Q: The target is the colicin import membrane protein from Alphaproteobacteria, possibly just one domain: MRTLKGTDFNDRSKNSLEAKKALLERFKSRPPADDPTVQARQEERRRIIEAREAREAERRRQKEEEKARQEAERLRLIAEEEARQAELAREAAEAAEAAKQALIEAKLERDRRYAARKARAKGKK

The starting minibinder is: SEGESERERARRKRMRLMKKLKKRIKEAAANMKKYKKAGLKRTYEFFRAAYKGFREALKYLKAI

The predicted pose of the binder on its target:
């Protein structure tokens, strides 16, 4: 950092004094609360705060909406999987019933063959 | 004789069905274990119902 001799020191002292003087003048000349300039600044501040709150409310609403959308999708996928599983269970029940009927038919066929064999043996004697 | 050929065809079809059922039973049992471990009770119950049905079908086909 380059340092300028003496002049820099005097300039900083003057600038600090001017800054303090300027601060004091602003404090003395502060307008009253019913001044139109003060009211305009307060209204602008209120608008900024309301806009910020509106943006935050919108972000919260969008986050809640996204969360609801994700939950609805999850429930939909679960219901689809449960529907596929219910179909499998129904297929299994149908297979059991079909096999039961096949067993009944096989027993009836056995009885028919036995009766036919018995009748044939009787006819040969 | 045609009667003997038809019985042999039926026997082969039954054996193919039994093999398919044994595979289905294994798959259902594996899924029952998986979803019971995961705590998904409703899903477990569906596979349990499938397991029972396929086992019953196999039982009847074996009795033929």
């Amino acid at each position: 950092m380059r340092t300028l001799k003496g002049t820099d020191f005097n300039d900083r002292s003057k600038n600090s004094l001017e800054a303090k003087k300027a601060l004091l003048e602003r404090f003395k000349s502060r307008p009253p609360a019913d001044d139109p300039t003060v009211q305009a600044r307060q209204e602008e501040r209120r608008r900024i705060i309301e806009a910020r709150e509106a943006r935050e409310a919108e972000r919260r609403r969008q986050k809640e909406e996204e969360k609801a959308r994700q939950e609805a999708e999850r429930l939909r996928l679960i219901a689809e999987e449960e529907a596929r599983q219910a179909e499998l269970a129904r297929e299994a029940a149908e297979a059991a019933e079909a096999a039961k009927q096949a067993l009944i038919e096989a027993k009836l066929e056995r009885d028919r063959r036995y009766a036919a064999r018995k009748a044939r043996a009787k006819g040969k004697k | 004789s045609e009667g003997e050929s038809e019985r042999e065809r039926a026997r082969r079809k039954r054996m193919r069905l039994m093999k398919k059922l044994k595979k289905r039973i294994k798959e259902a049992a594996a899924n029952m274990k998986k979803y019971k471990k995961a705590g998904l009770k409703r899903t477990y119950e569906f596979f349990r119902a499938a397991y029972k049905g396929f086992r019953e079908a196999l039982k009847y086909l074996k009795a033929i």

A: Every structure and binding outcome here is predicted rather than measured.

Q: The first round is p.Phe47Trp, where binder Phe47 rests against target Gln85 and Leu88. If built, would this variant bind better than the start?

A: Probably not; it is predicted to fall short, so the start remains the reference, our best design so far. No reliable bound arrangement emerges, perhaps because the larger ring crowds the target helix.

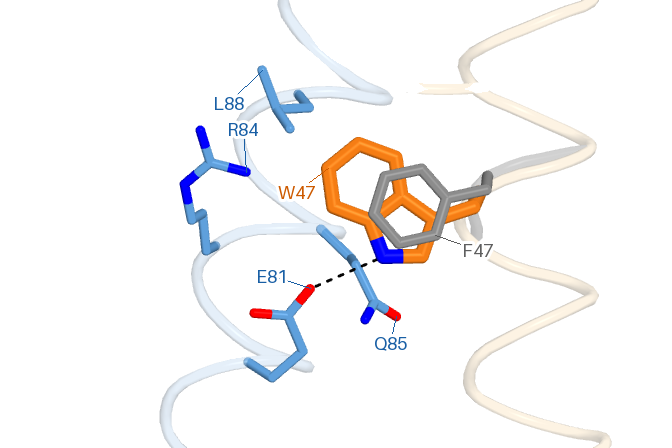
Binder p.Phe47Trp, with the old side chain gray, the new one orange, and target Glu81, Arg84, Gln85 and Leu88 blue. These views use one predicted model apiece and draw its polar contacts as dashes; the text follows the consensus of the predictions, so the two can differ.

Q: Binder Ala50 touches target Leu88, and binder Tyr60 lies against target Ala99, Lys100 and Leu103. Is p.Ala50Gln with p.Tyr60Phe a gain, a loss or neutral?

A: A large predicted loss, with no dependable placement. Burying a polar amide beside leucine could be costly, but neither mutation can be blamed individually.

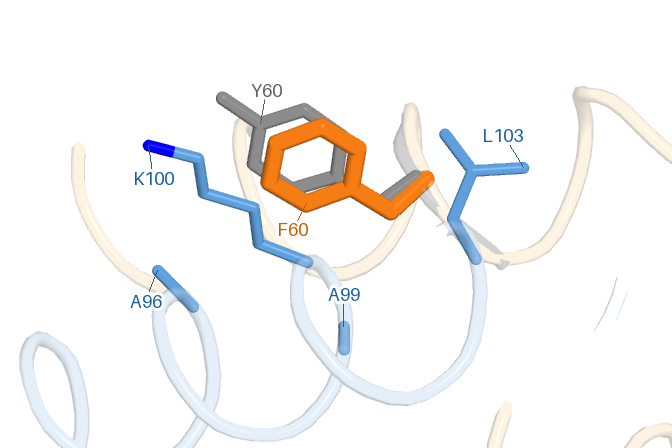
Binder p.Tyr60Phe, overlaid on the reference pose, with target Ala99, Lys100 and Leu103.

Q: Binder Arg24 forms a salt bridge with target Glu91. If I order p.Arg24Lys, should I expect better or worse binding?

A: Better; predicted binding improves, and this becomes the reference. Lysine keeps the same salt bridge, so the contacts don't explain the gain.

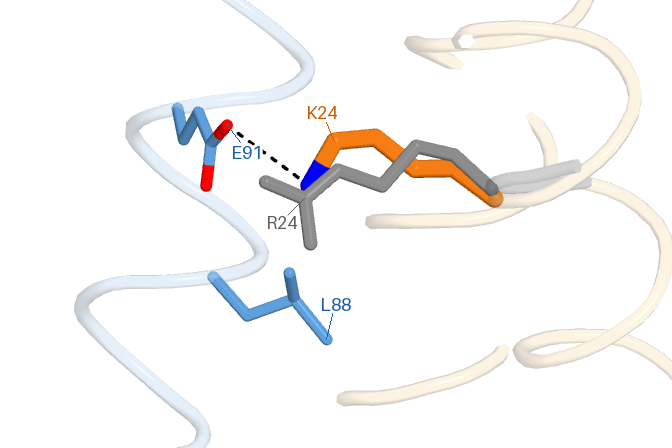
Binder p.Arg24Lys with target Leu88 and Glu91.

Q: Binder Arg7 lies against target Arg113, another positive charge. Would p.Arg7Trp beat the reference?

A: Probably not; it is predicted to fall far short, and its position on the target is uncertain. Removing charge repulsion ought to help, but a bulky aromatic may suit this polar spot poorly.

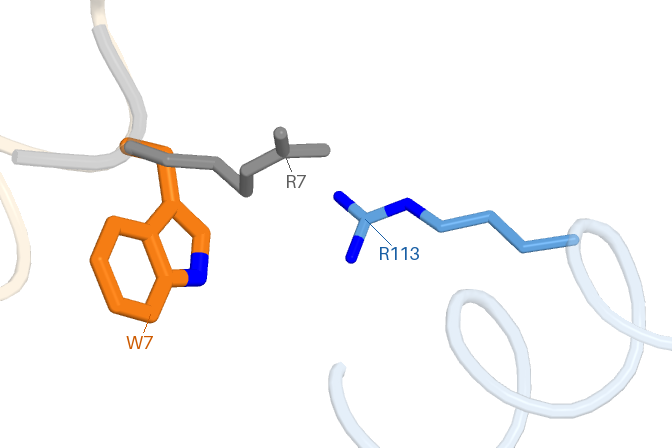
Binder p.Arg7Trp, overlaid on the reference pose, with target Arg113.

Q: Back to binder Tyr60, on target Ala99, Lys100 and Leu103. How would you label p.Tyr60Gln?

A: A large loss in modelled binding, without a convincing complex. A polar amide probably matches these methyl groups and hydrocarbon chains badly.

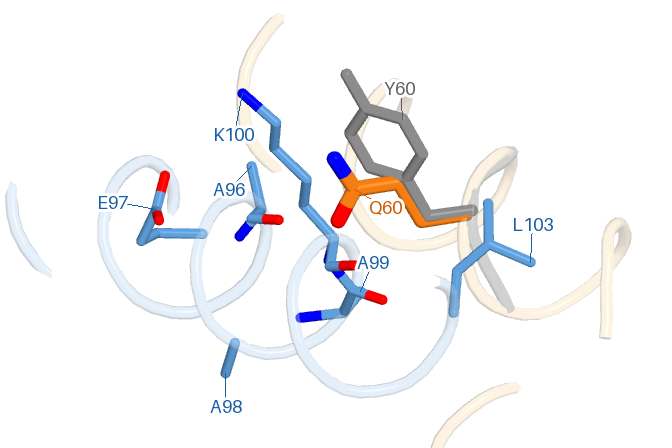
Binder p.Tyr60Gln, overlaid on the reference pose, with target Ala99, Lys100 and Leu103.

Q: Does p.Tyr60Asn, facing that same patch, bind better or worse than the reference?

A: Much worse, in the prediction. Again no trustworthy pose appears, consistent with an amide giving up water without finding hydrogen-bond partners.

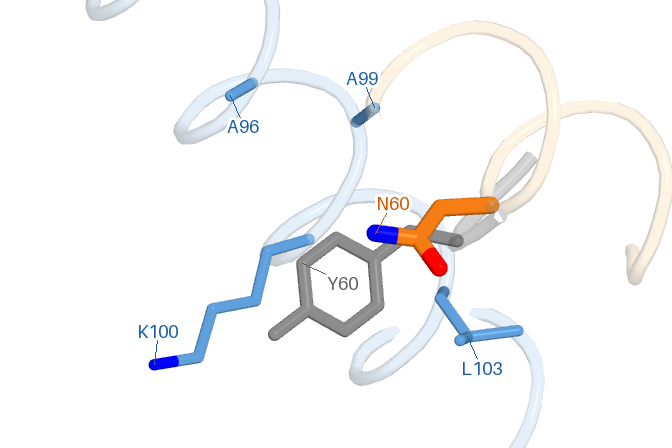
Binder p.Tyr60Asn with target Ala96, Ala99, Lys100 and Leu103.

Q: Binder Phe54 nestles among target Leu88, Glu91, Ala92 and Ala95. Assuming p.Phe54Leu were built, would it come out ahead?

A: Probably not; it is computed to fall far behind, with no clear binding mode. The target's small alanines may leave a hollow that a flat ring fills better than branched leucine.

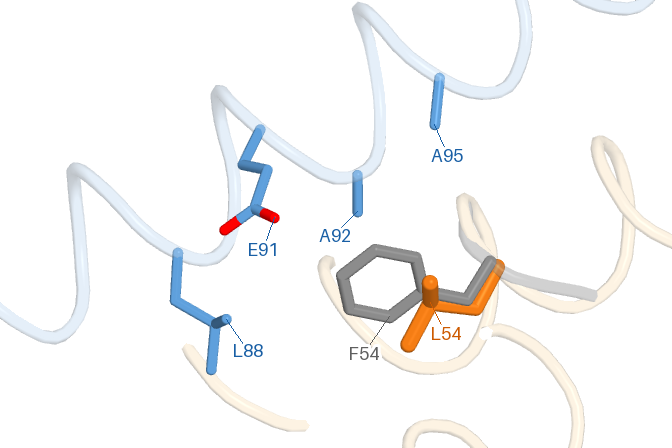
Binder p.Phe54Leu, overlaid on the reference pose, with target Leu88, Glu91, Ala92 and Ala95.

Q: This round pairs p.Leu21Tyr with p.Phe46Tyr. Binder Leu21 grazes target Ala95, while binder Phe46 covers target Gln85 and Ala86. Gain, loss or neutral?

A: A predicted gain, and both join Lys24 in the reference. Tyr21 settles against target Ala95, while Tyr46 keeps the old contacts and adds packing and a hydrogen bond with target Glu82. Binder Lys24 loses its salt bridge. Either tyrosine could be responsible for the improvement.

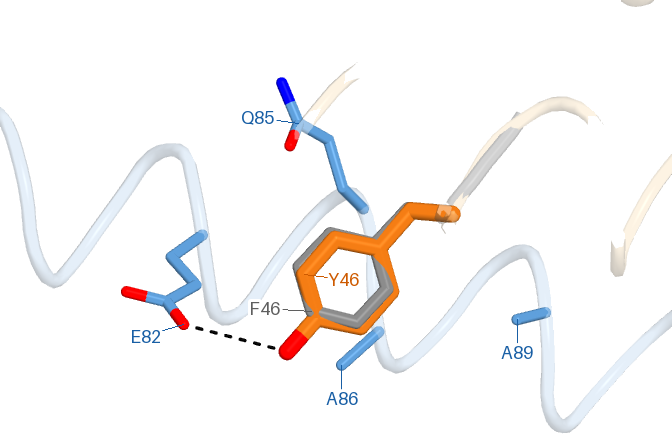
Binder p.Phe46Tyr with target Glu82, Gln85 and Ala86.

Q: Suppose I order p.Tyr46Phe, removing the hydroxyl that reaches target Glu82. Better or worse?

A: Neither; predicted binding is about the same, and the reference keeps Tyr46. Phenylalanine holds target Gln85 and Ala86 but loses Glu82, and binder Thr43 leaves target Gln85. The hydrogen bond seems dispensable, pointing to Tyr21 for the previous gain.

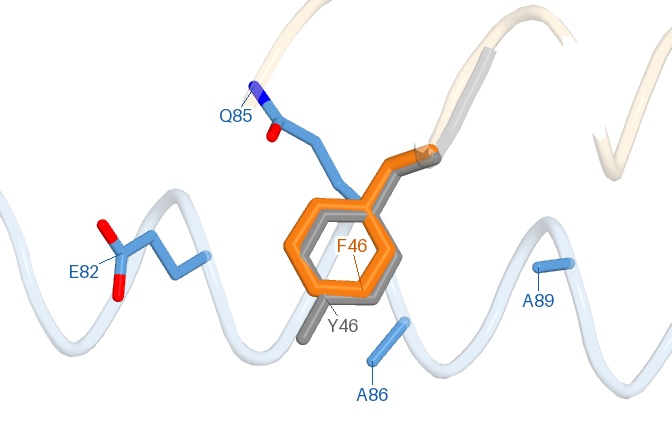
Binder p.Tyr46Phe with target Glu82, Gln85 and Ala86.

Q: Binder Glu56 skims target Ala96. Binder Ile64 meets target Ala102, Leu103 and Ala106, and its backbone hydrogen-bonds to target Arg110. Would p.Glu56Pro with p.Ile64Val beat the reference?

A: Probably not; modelled binding is far worse, with no credible placement. Proline may disrupt the binder's second helix, and valine offers less nonpolar surface, but their effects aren't separated.

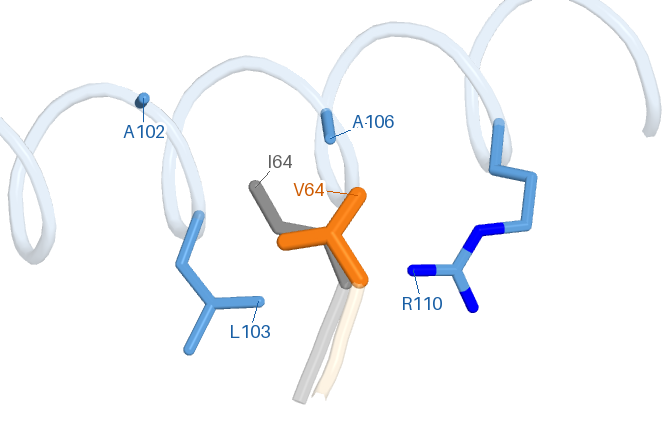
Binder p.Ile64Val with target Ala102, Leu103, Ala106 and Arg110.

Q: What label does p.Phe47Ala get, removing the ring that touches target Gln85 and Leu88?

A: A predicted gain, carried into the reference. Ala47 only brushes target Gln85, and binder Phe54 leaves target Leu88. However, binder Tyr35 now leans on target Glu81 and hydrogen-bonds to it and Gln85. Less bulk plausibly lets that tyrosine approach, which also fits tryptophan's poor showing.

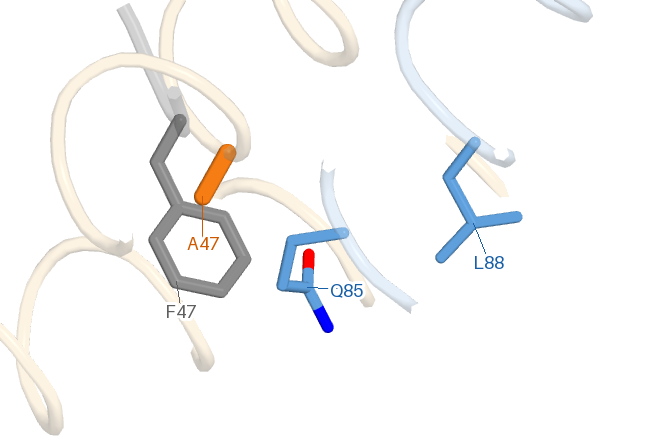
Binder p.Phe47Ala with target Gln85 and Leu88.

Q: Binder Tyr60 now contacts target Ala99 and Lys100. I'm considering p.Tyr60Ala: better or worse?

A: Neither; expected binding is similar, so Tyr60 stays. Alanine keeps those contacts, though binder Ala57 loses target Ala96. The ring appears unnecessary in this reference, so the amides may have suffered from their polarity, albeit in a different background.

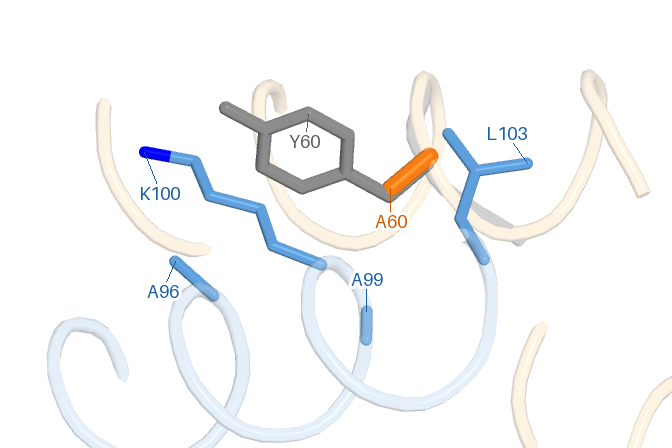
Binder p.Tyr60Ala with target Ala96, Ala99 and Lys100.

Q: Binder Asn31 hardly reaches target Gln85, while binder Arg42 presses against target Glu82 in a salt bridge. Would p.Asn31Ser with p.Arg42Gly outdo the reference?

A: Probably not; they are predicted to be even, and the reference stands. Ser31 remains marginal, and Gly42 scarcely meets target Glu82. The lost bridge may matter little, as is common in water, unless serine compensates.

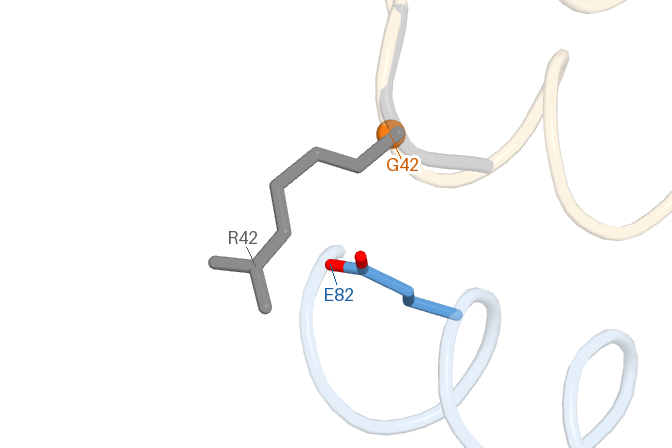
Binder p.Arg42Gly with target Glu82.

Q: Binder Tyr35 packs against and hydrogen-bonds to target Glu81 and Gln85; binder Tyr46 rests on target Glu82, Gln85 and Ala86. How would you label p.Tyr35Phe with p.Tyr46Phe?

A: Neutral in the prediction, so neither is kept. Both rings retain their packing while position 35 loses its hydrogen bonds, suggesting that the hydroxyls add little.

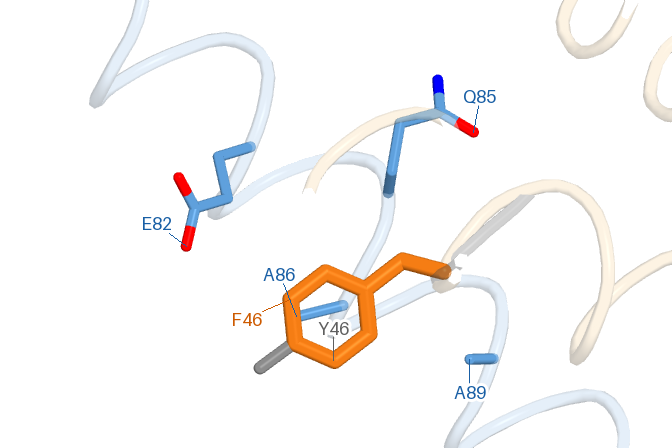
Binder p.Tyr46Phe with target Glu82, Gln85, Ala86 and Ala89.

Q: Binder Ala50 still touches target Leu88. If I order p.Ala50Ile, does binding improve or drop?

A: Neither; it is computed to stay level, and Ala50 remains. Isoleucine reaches target Gln85, Leu88 and Ala89, but binder Lys20 loses a salt bridge to target Glu91, and binder Thr43 leaves target Glu82. These changes may cancel.

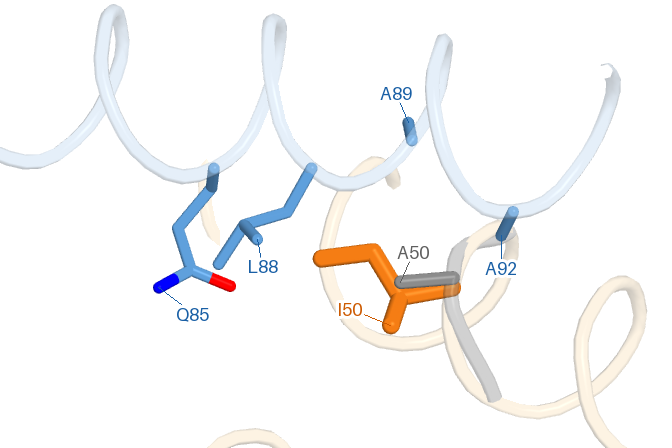
Binder p.Ala50Ile with target Gln85, Leu88 and Ala89.

Q: Would p.Tyr46Arg, replacing the ring on target Glu82, Gln85 and Ala86, beat the reference?

A: Probably not; the prediction has them even. Arginine keeps target Gln85 and Ala86 without pairing with Glu82, and binder Ala50 gains target Ala89. Arginine's long hydrocarbon stem may stand in for the ring.

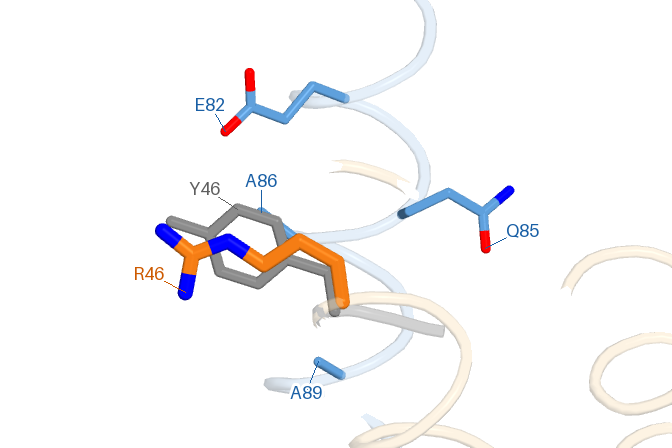
Binder p.Tyr46Arg with target Glu82, Gln85, Ala86 and Ala89.

Q: Which design ranks best overall?

A: The one carrying p.Leu21Tyr, p.Arg24Lys, p.Phe46Tyr and p.Phe47Ala, predicted to bind far better than the start: SEGESERERARRKRMRLMKKYKKKIKEAAANMKKYKKAGLKRTYEYARAAYKGFREALKYLKAI

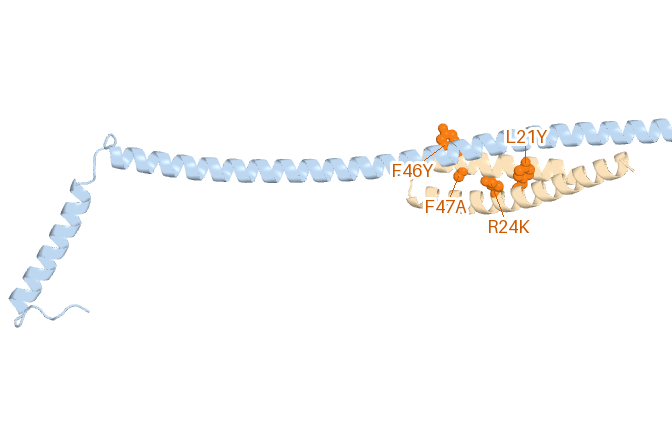
The final complex, target pale blue and binder pale orange, with side chains that differ from the start as orange spheres.

Q: What does this target want from a binder?

A: The predictions favor close packing along its alanine-rich helix, mostly from the binder's second helix. Around target Ala92 and Ala95, they prefer aromatic rings to leucine at binder positions 54 and 21. They favor a small residue at binder position 47, apparently letting the ring at 35 reach target Glu81 and Gln85, and lysine over arginine at binder position 24. Binder Ala57, Leu61, Ala63 and Ile64 extend the nonpolar surface, though none is varied alone.

There is latitude elsewhere in the binder: position 46 accepts tyrosine, phenylalanine or arginine, 50 accepts alanine or isoleucine, and 60 accepts tyrosine or alanine. The hydrogen bonds from 35 and 46 seem optional. The predictions discourage tryptophan at 7 or 47, amides at 60, and the combinations of Gln50 with Phe60 and Pro56 with Val64.